# Side-chain changes in a minibinder against bacteriohemerythrin

Target, bacteriohemerythrin: MQQKYINWDEKFSVHVEIIDSQHKKLFESINTLLQLMEKEIIIEDLEEILDDMFDYFDYHFSSEEKLIKKHPEFEHHRQRHLEFINNVKEYNNKFLAKDPEIIAEKMFVFLSEWLQNHILREDRYSFDYLQKHNLLKDEA

Starting binder, 66 residues: QDDDLGDDLDELMMQFAFNPEDEEDYEELLERAEYILERYPDDDDEDEIELLEYFIDMLREIIARR

The two are predicted to dock like this:
């Protein structure tokens, strides 16, 4: 019944300071949804928070994609970013006004699980490969 | 690939998130999530197992509120 705040831990680090900083901001943004759910949800406030969060996801994915372009599976990784963004924007555009409390709960659970799983599985793998092969020169 | 806990979790999340007004599938999702948890050793993917366990707990709470 009680959703828990997601907390940054060093296990999520990809050892690239700007990306880690952006991931931390995403954790904070997702936790704002939980804070909003603790009181009566005003649809316009929820809509603004979700729109800002999705815009920041786009910005963050663009930052990551610039750094991981040389990874052999770059297009697969980029496609997962695109699929995520399109799905969440389309879903929220269609259903947010119907039941904002259900949407906020679904989005909090989905975003928190998706982000953590994506970092642990896709981002760490990609950045570890690029560092191992000395392919992150453009950042340094 | 098909054995990857992270891929299984991602598929569960997508099914959960994009079934907006039809909650009949939550019990099926829970059964699938519990089956996936049973298949994976505790000491191989501890972080991803914790995410799956949290998702299972959330589904149980949602179903109980119905």
């Amino acid at each position: 019944m009680q959703q828990k705040y997601i907390n940054w831990d060093e296990k999520f680090s990809v050892h690239v300071e700007i990306i880690d900083s952006q991931h931390k901001k995403l954790f904070e943004s997702i936790n704002t949804l939980l804070q909003l759910m603790e009181k009566e949800i005003i649809i316009e406030d929820l809509e603004e928070i979700l729109d800002d969060m999705f815009d920041y996801f786009d910005y963050h994915f663009s930052s990551e994609e610039k750094l991981i372009k040389k990874h052999p599976e770059f297009e697969h990784h980029r496609q997962r970013h695109l699929e995520f963004i399109n799905n969440v924007k389309e879903y929220n555009n269609k259903f947010l006004a119907k039941d904002p409390e259900i949407i906020a709960e679904k989005m909090f659970v989905f975003l928190s699980e998706w982000l953590q799983n994506h970092i642990l599985r896709e981002d760490r793998y990609s950045f570890d490969y690029l560092q191992k092969h000395n392919l992150l020169k453009d950042e340094a | 690939q098909d054995d990857d806990l992270g891929d299984d979790l991602d598929e569960l999340m997508m099914q959960f998130a994009f079934n907006p007004e039809d909650e009949e599938d939550y019990e099926e999702l829970l059964e699938r999530a519990e089956y996936i948890l049973e298949r994976y050793p505790d000491d191989d993917d501890e972080d991803e197992i914790e995410l799956l366990e949290y998702f299972i707990d959330m589904l149980r709470e949602i179903i109980a509120r119905r």

The site centres on the target helix that carries Lys106, Val109, Phe110, Asn117 and Arg121. Binder helices 1 and 3 lie against it, with helix 1 extending to target Asn87, Val88 and Tyr91, and helix 3 to the target's N-terminal stretch. All structures and shifts in binding here are computed, not measured in the lab. Each variant alters the baseline, meaning the best binder design so far.

1. With tyrosines in place of Pro20 and Asp47, modelling suggests that the binder retains its affinity. Tyr20, in a loop, rests on target Phe95 as the proline does. On helix 3, Tyr47 gives up the salt bridge to target Lys11 but lies against that lysine and Leu120, so the bridge may be dispensable, or offset by packing. Neither change is kept.

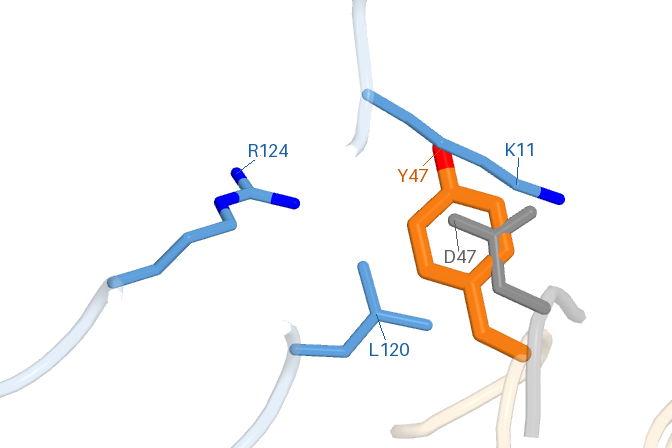
Tyrosine in place of Asp47 beside target Lys11, Leu120 and Arg124, with the old side chain gray, the new one orange and target residues blue. Throughout, dashed lines are the polar contacts of just the one model drawn; a bond that most other predictions lack is treated as absent in the text.

2. This variant has valine in place of Phe16 and leucine in place of Met58; predicted binding is greatly diminished. In the baseline, both residues meet target Val109 from separate helices, and Phe16 also holds Lys106 through packing and a backbone hydrogen bond. Thinner hydrophobic cover is a plausible cause, but the variant cannot be placed reliably on the target, and neither change can be singled out.

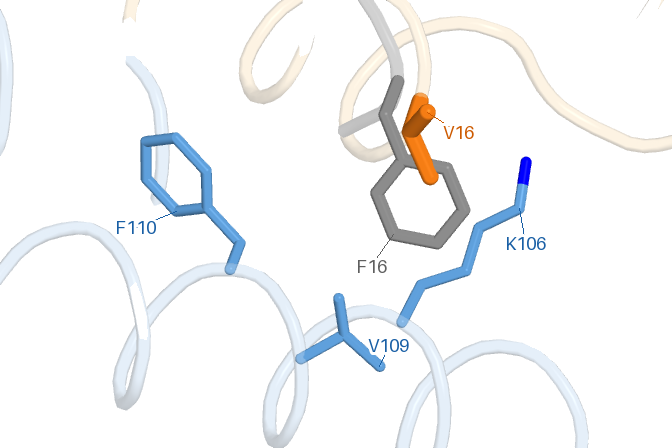
Valine in place of Phe16, with target Lys106, Val109 and Phe110.

3. With alanine in place of Leu51 and valine in place of Glu61, the binder likely ranks far below the baseline. Both sit on helix 3, Leu51 against target Gln116 and Asn117, and Glu61 against Met1 and the backbone of Gln2. Alanine presumably falls short of the surface that leucine covers, though no dependable bound structure emerges and the valine may share the blame.

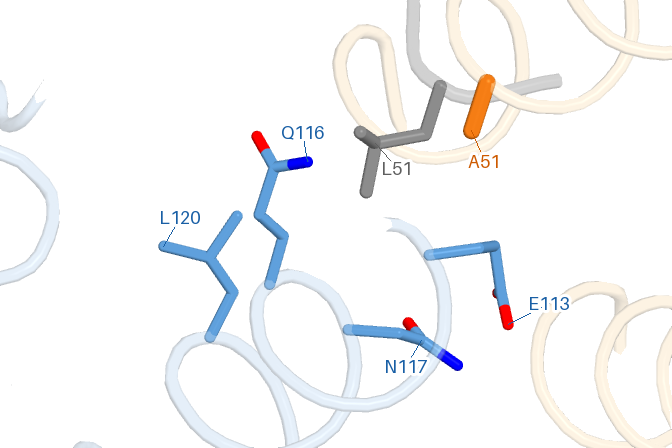
Alanine in place of Leu51, with target Glu113, Gln116, Asn117 and Leu120.

4. Modelling suggests that, with glutamate in place of Asp10 and aspartate in place of Asn19, the binder gains affinity. Asp10 on helix 1 only grazes the target, whereas the longer Glu10 forms a salt bridge with target Arg80 and a hydrogen bond with Trp114, despite nearing the like-charged Glu83. In the loop, Asp19 loses the backbone hydrogen bond to target Lys106. The added reach may explain the gain, but neither change is tested alone. Both enter the baseline.

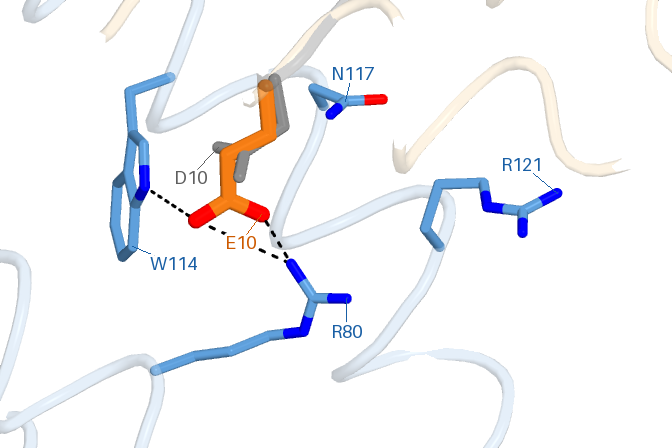
Glutamate in place of Asp10, with target Arg80, Trp114, Asn117 and Arg121.

5. This variant has methionine in place of Leu51; predicted binding drops sharply. Met51 lies against the same target residues as the leucine, Glu113, Gln116 and Asn117, so the contacts do not explain the loss. Perhaps the branched leucine fits this surface in a way that a more flexible chain cannot.

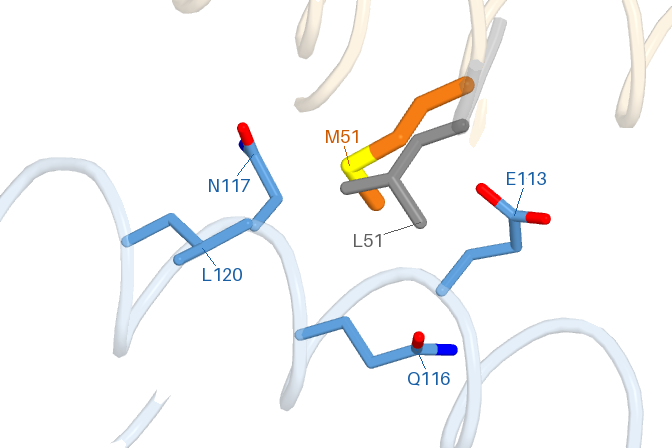
Methionine in place of Leu51, with target Glu113, Gln116, Asn117 and Leu120.

6. With phenylalanine in place of Ala17 and leucine in place of Phe18, the binder is expected to rank below the baseline. The aromatic ring effectively moves back one position on helix 1. Where Ala17 meets only target Phe110, Phe17 also reaches Val88, Tyr91 and Met107. Leu18, however, keeps no lasting hold on target Asn87, Val88, Tyr91 or Phe110, and the relocated ring apparently does not make up for it.

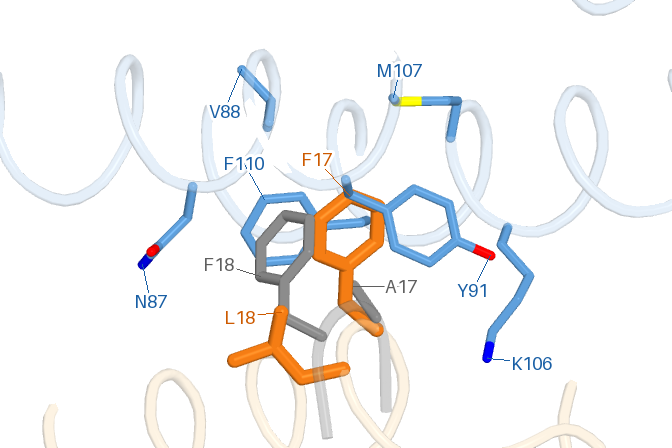
Phenylalanine in place of Ala17 and leucine in place of Phe18, with target Asn87, Val88, Tyr91, Met107 and Phe110.

7. With phenylalanine in place of Ile62, modelling suggests a gain in affinity. Near the end of helix 3, the isoleucine touches only target Glu105, while the ring spreads over Ile102, Glu105 and Lys106. The carbon stems of glutamate and lysine offer nonpolar surface, which probably suits a broad ring. Binder Tyr26 also gains a hydrogen bond to target Lys106, although binder Glu10 lets go of Trp114. Phe62 joins the baseline.

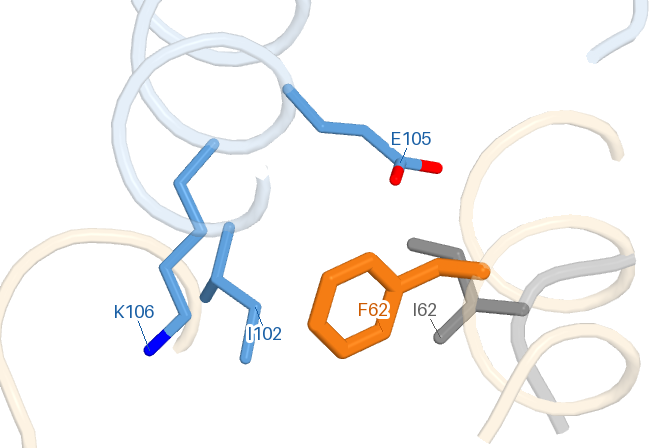
Phenylalanine in place of Ile62, with target Ile102, Glu105 and Lys106.

8. This variant has only leucine in place of Phe18; computed binding is diminished. Leu18 still touches target Asn87 and Tyr91 but no longer reaches Val88 or Phe110. Being hydrophobic seems insufficient here, and the patch probably needs the size and flat face of the ring.

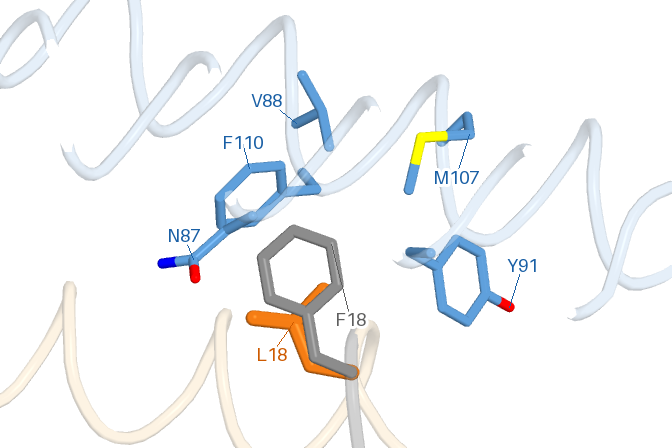
Leucine in place of Phe18, with target Asn87, Val88, Tyr91 and Phe110.

9. With leucine in place of Ala17, the binder likely ranks alongside the baseline. Leu17 keeps target Phe110 and adds Tyr91 and a backbone hydrogen bond to Lys106. Meanwhile binder Phe18 slips off target Val88 and Phe110, suggesting that the neighbours compete for one patch. The baseline keeps alanine.

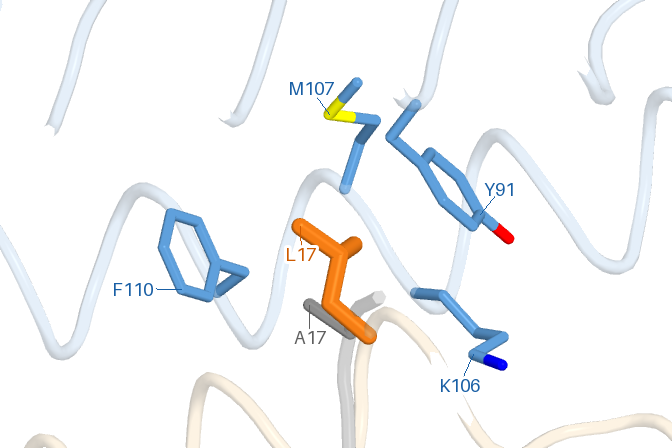
Leucine in place of Ala17, with target Tyr91, Lys106, Met107 and Phe110.

10. Modelling suggests that, with asparagine in place of Leu51 and leucine in place of Phe55, the binder loses a great deal of affinity. The polar Asn51 leaves target Gln116 and Asn117 for Glu113. Phe55, a turn along helix 3, covers target Val109 and Glu113, whereas Leu55 merely brushes Val109. The middle of the helix appears to lose its seat, through either change or both.

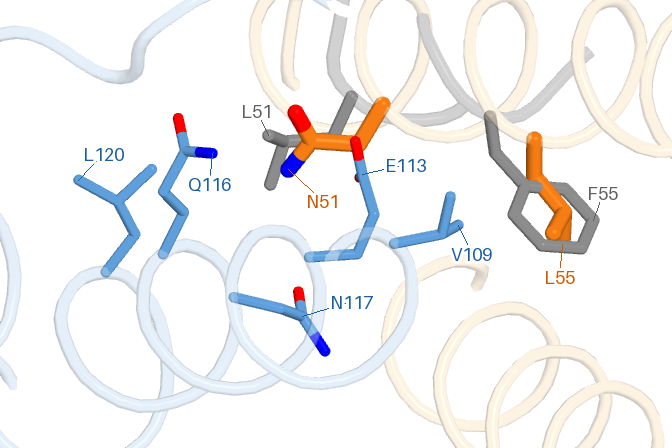
Asparagine in place of Leu51 and leucine in place of Phe55, with target Val109, Glu113, Gln116 and Asn117.

11. This variant has proline in place of Asp4; predicted binding is preserved. Proline cannot keep the salt bridge to target Arg121, but binder Asp3 takes it over. That substitute, together with proline's usual ease in the first turn of a helix, may explain the tolerance. The change is not carried forward.

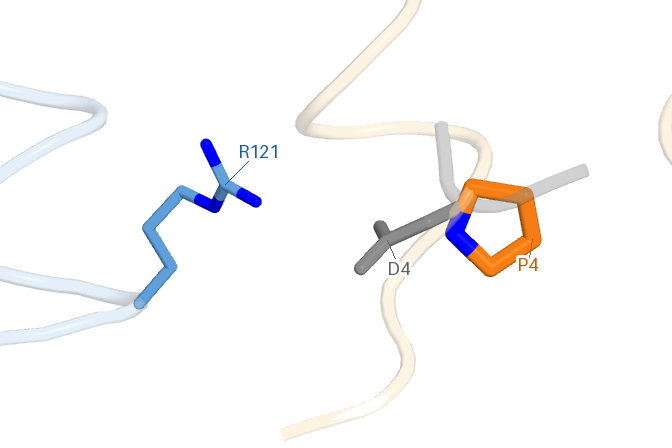
Proline in place of Asp4, with target Arg121.

12. With threonine in place of Phe18 and tryptophan in place of Asp47, the binder is predicted to rank below the baseline. Thr18 retains only target Asn87, abandoning Val88, Tyr91 and Phe110. Trp47 lies along target Asn117, Leu120 and Arg121 without the bridge to Lys11. The loss agrees with variant 8, although the tryptophan could contribute.

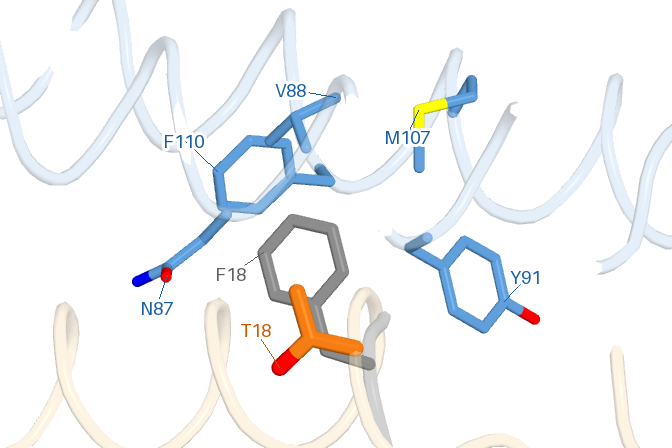
Threonine in place of Phe18, with target Asn87, Val88, Tyr91 and Phe110.

13. With arginine in place of Asp4 and tyrosine in place of Leu51, modelling suggests a large loss of affinity. Arg4 finds no stable partner, and binder Asp3 again picks up target Arg121. Tyr51 loses leucine's seat on target Gln116 and Asn117 and only skims the surface. Since Asp4 is replaceable in variant 11, the bulky tyrosine is the likelier cause, though the charge reversal is not tested alone.

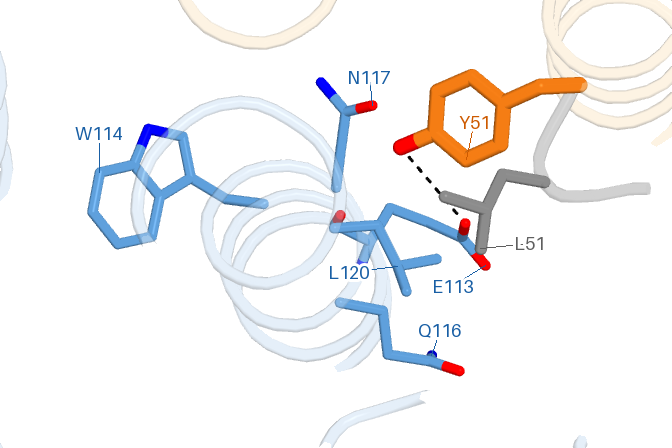
Tyrosine in place of Leu51, with target Glu113, Trp114, Gln116, Asn117 and Leu120.

14. This variant has methionine in place of Phe18 and leucine in place of Glu48; modelled binding is diminished. Met18 hardly reaches target Asn87 and Tyr91, and misses Val88 and Phe110. On helix 3, Leu48 trades a salt bridge with target Arg121 for packing against Asn117, Leu120 and Arg121. The missing ring is again a reasonable suspect, possibly along with the lost bridge.

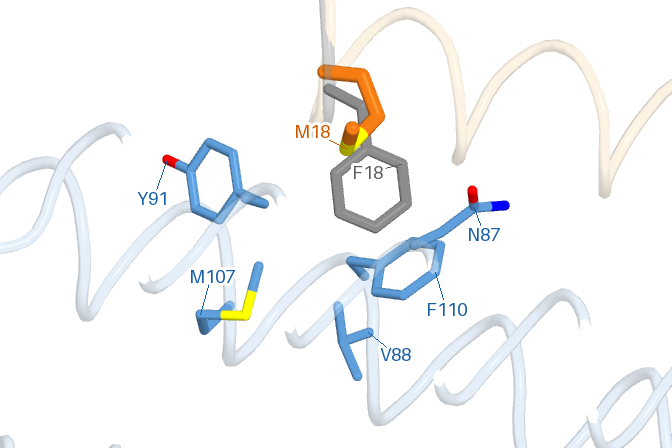
Methionine in place of Phe18, with target Asn87, Val88, Tyr91 and Phe110.

15. With glutamate in place of Asp7 and aspartate in place of Glu50, the binder likely ranks level with the baseline. The charges are unchanged, yet position 7 loses its salt bridge to target Arg121, and position 50 its bridge to target Lys11. Other binder acids pair with those residues in the baseline, which may soften the loss. Neither change is kept.

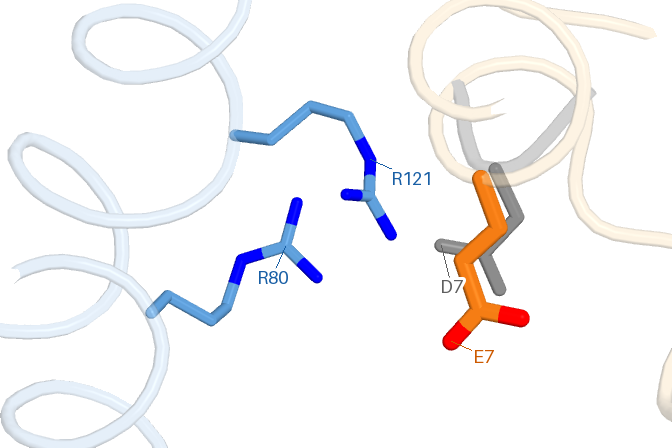
Glutamate in place of Asp7, with target Arg80 and Arg121.

16. Modelling suggests that, with alanine in place of Gly6 and isoleucine in place of Glu61, the binder gains affinity. Ala6 exchanges a backbone hydrogen bond to target Asn117 for contact with Arg121, and may also steady helix 1. Where Glu61 touches only target Gln2, Ile61 lies along Met1, Gln2 and Gln3, and binder Met58 and Arg65 add hydrogen bonds to the same stretch. The credit cannot be divided, and both changes are kept.

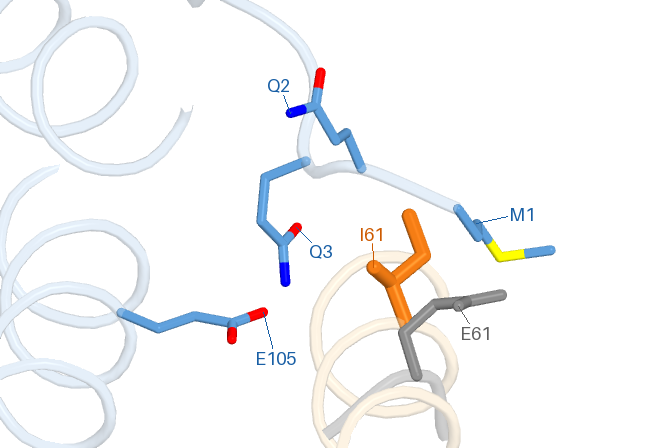
Isoleucine in place of Glu61, with target Met1, Gln2, Gln3 and Glu105.

Variant 16 is the best design overall, carrying Ala6, Glu10, Asp19, Ile61 and Phe62. It is predicted to bind far better than the starting design, and its interface is modelled with confidence.

Final binder: QDDDLADDLEELMMQFAFDPEDEEDYEELLERAEYILERYPDDDDEDEIELLEYFIDMLRIFIARR

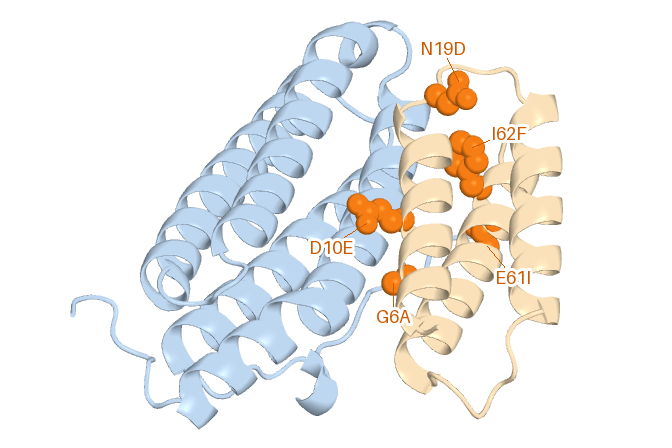
The whole final complex, with the target pale blue, the binder pale orange and the side chains that differ from the start as orange spheres.

For this target, the predictions favor hydrophobic side chains of particular shapes. On the binder, that means leucine at 51 against target Gln116, Asn117 and Leu120; phenylalanine at 18 across target Asn87, Val88, Tyr91 and Phe110; and phenylalanine at 62 over target Ile102, Glu105 and Lys106. Each is supported by a change made alone. Paired changes give less direct support for keeping binder Phe16, Phe55 and Met58 around target Val109, and for alanine at 6, glutamate at 10 and isoleucine at 61.

The predicted complexes also place binder acids opposite target Lys11 and Arg121, though several of those salt bridges look individually expendable. Extra bulk at binder position 17 brings no computed benefit. The changes to avoid are swapping the ring at 18 for a nonaromatic side chain and, above all, replacing Leu51: every variant that does so, whether with a smaller, polar, more flexible or aromatic residue, is predicted to bind far worse.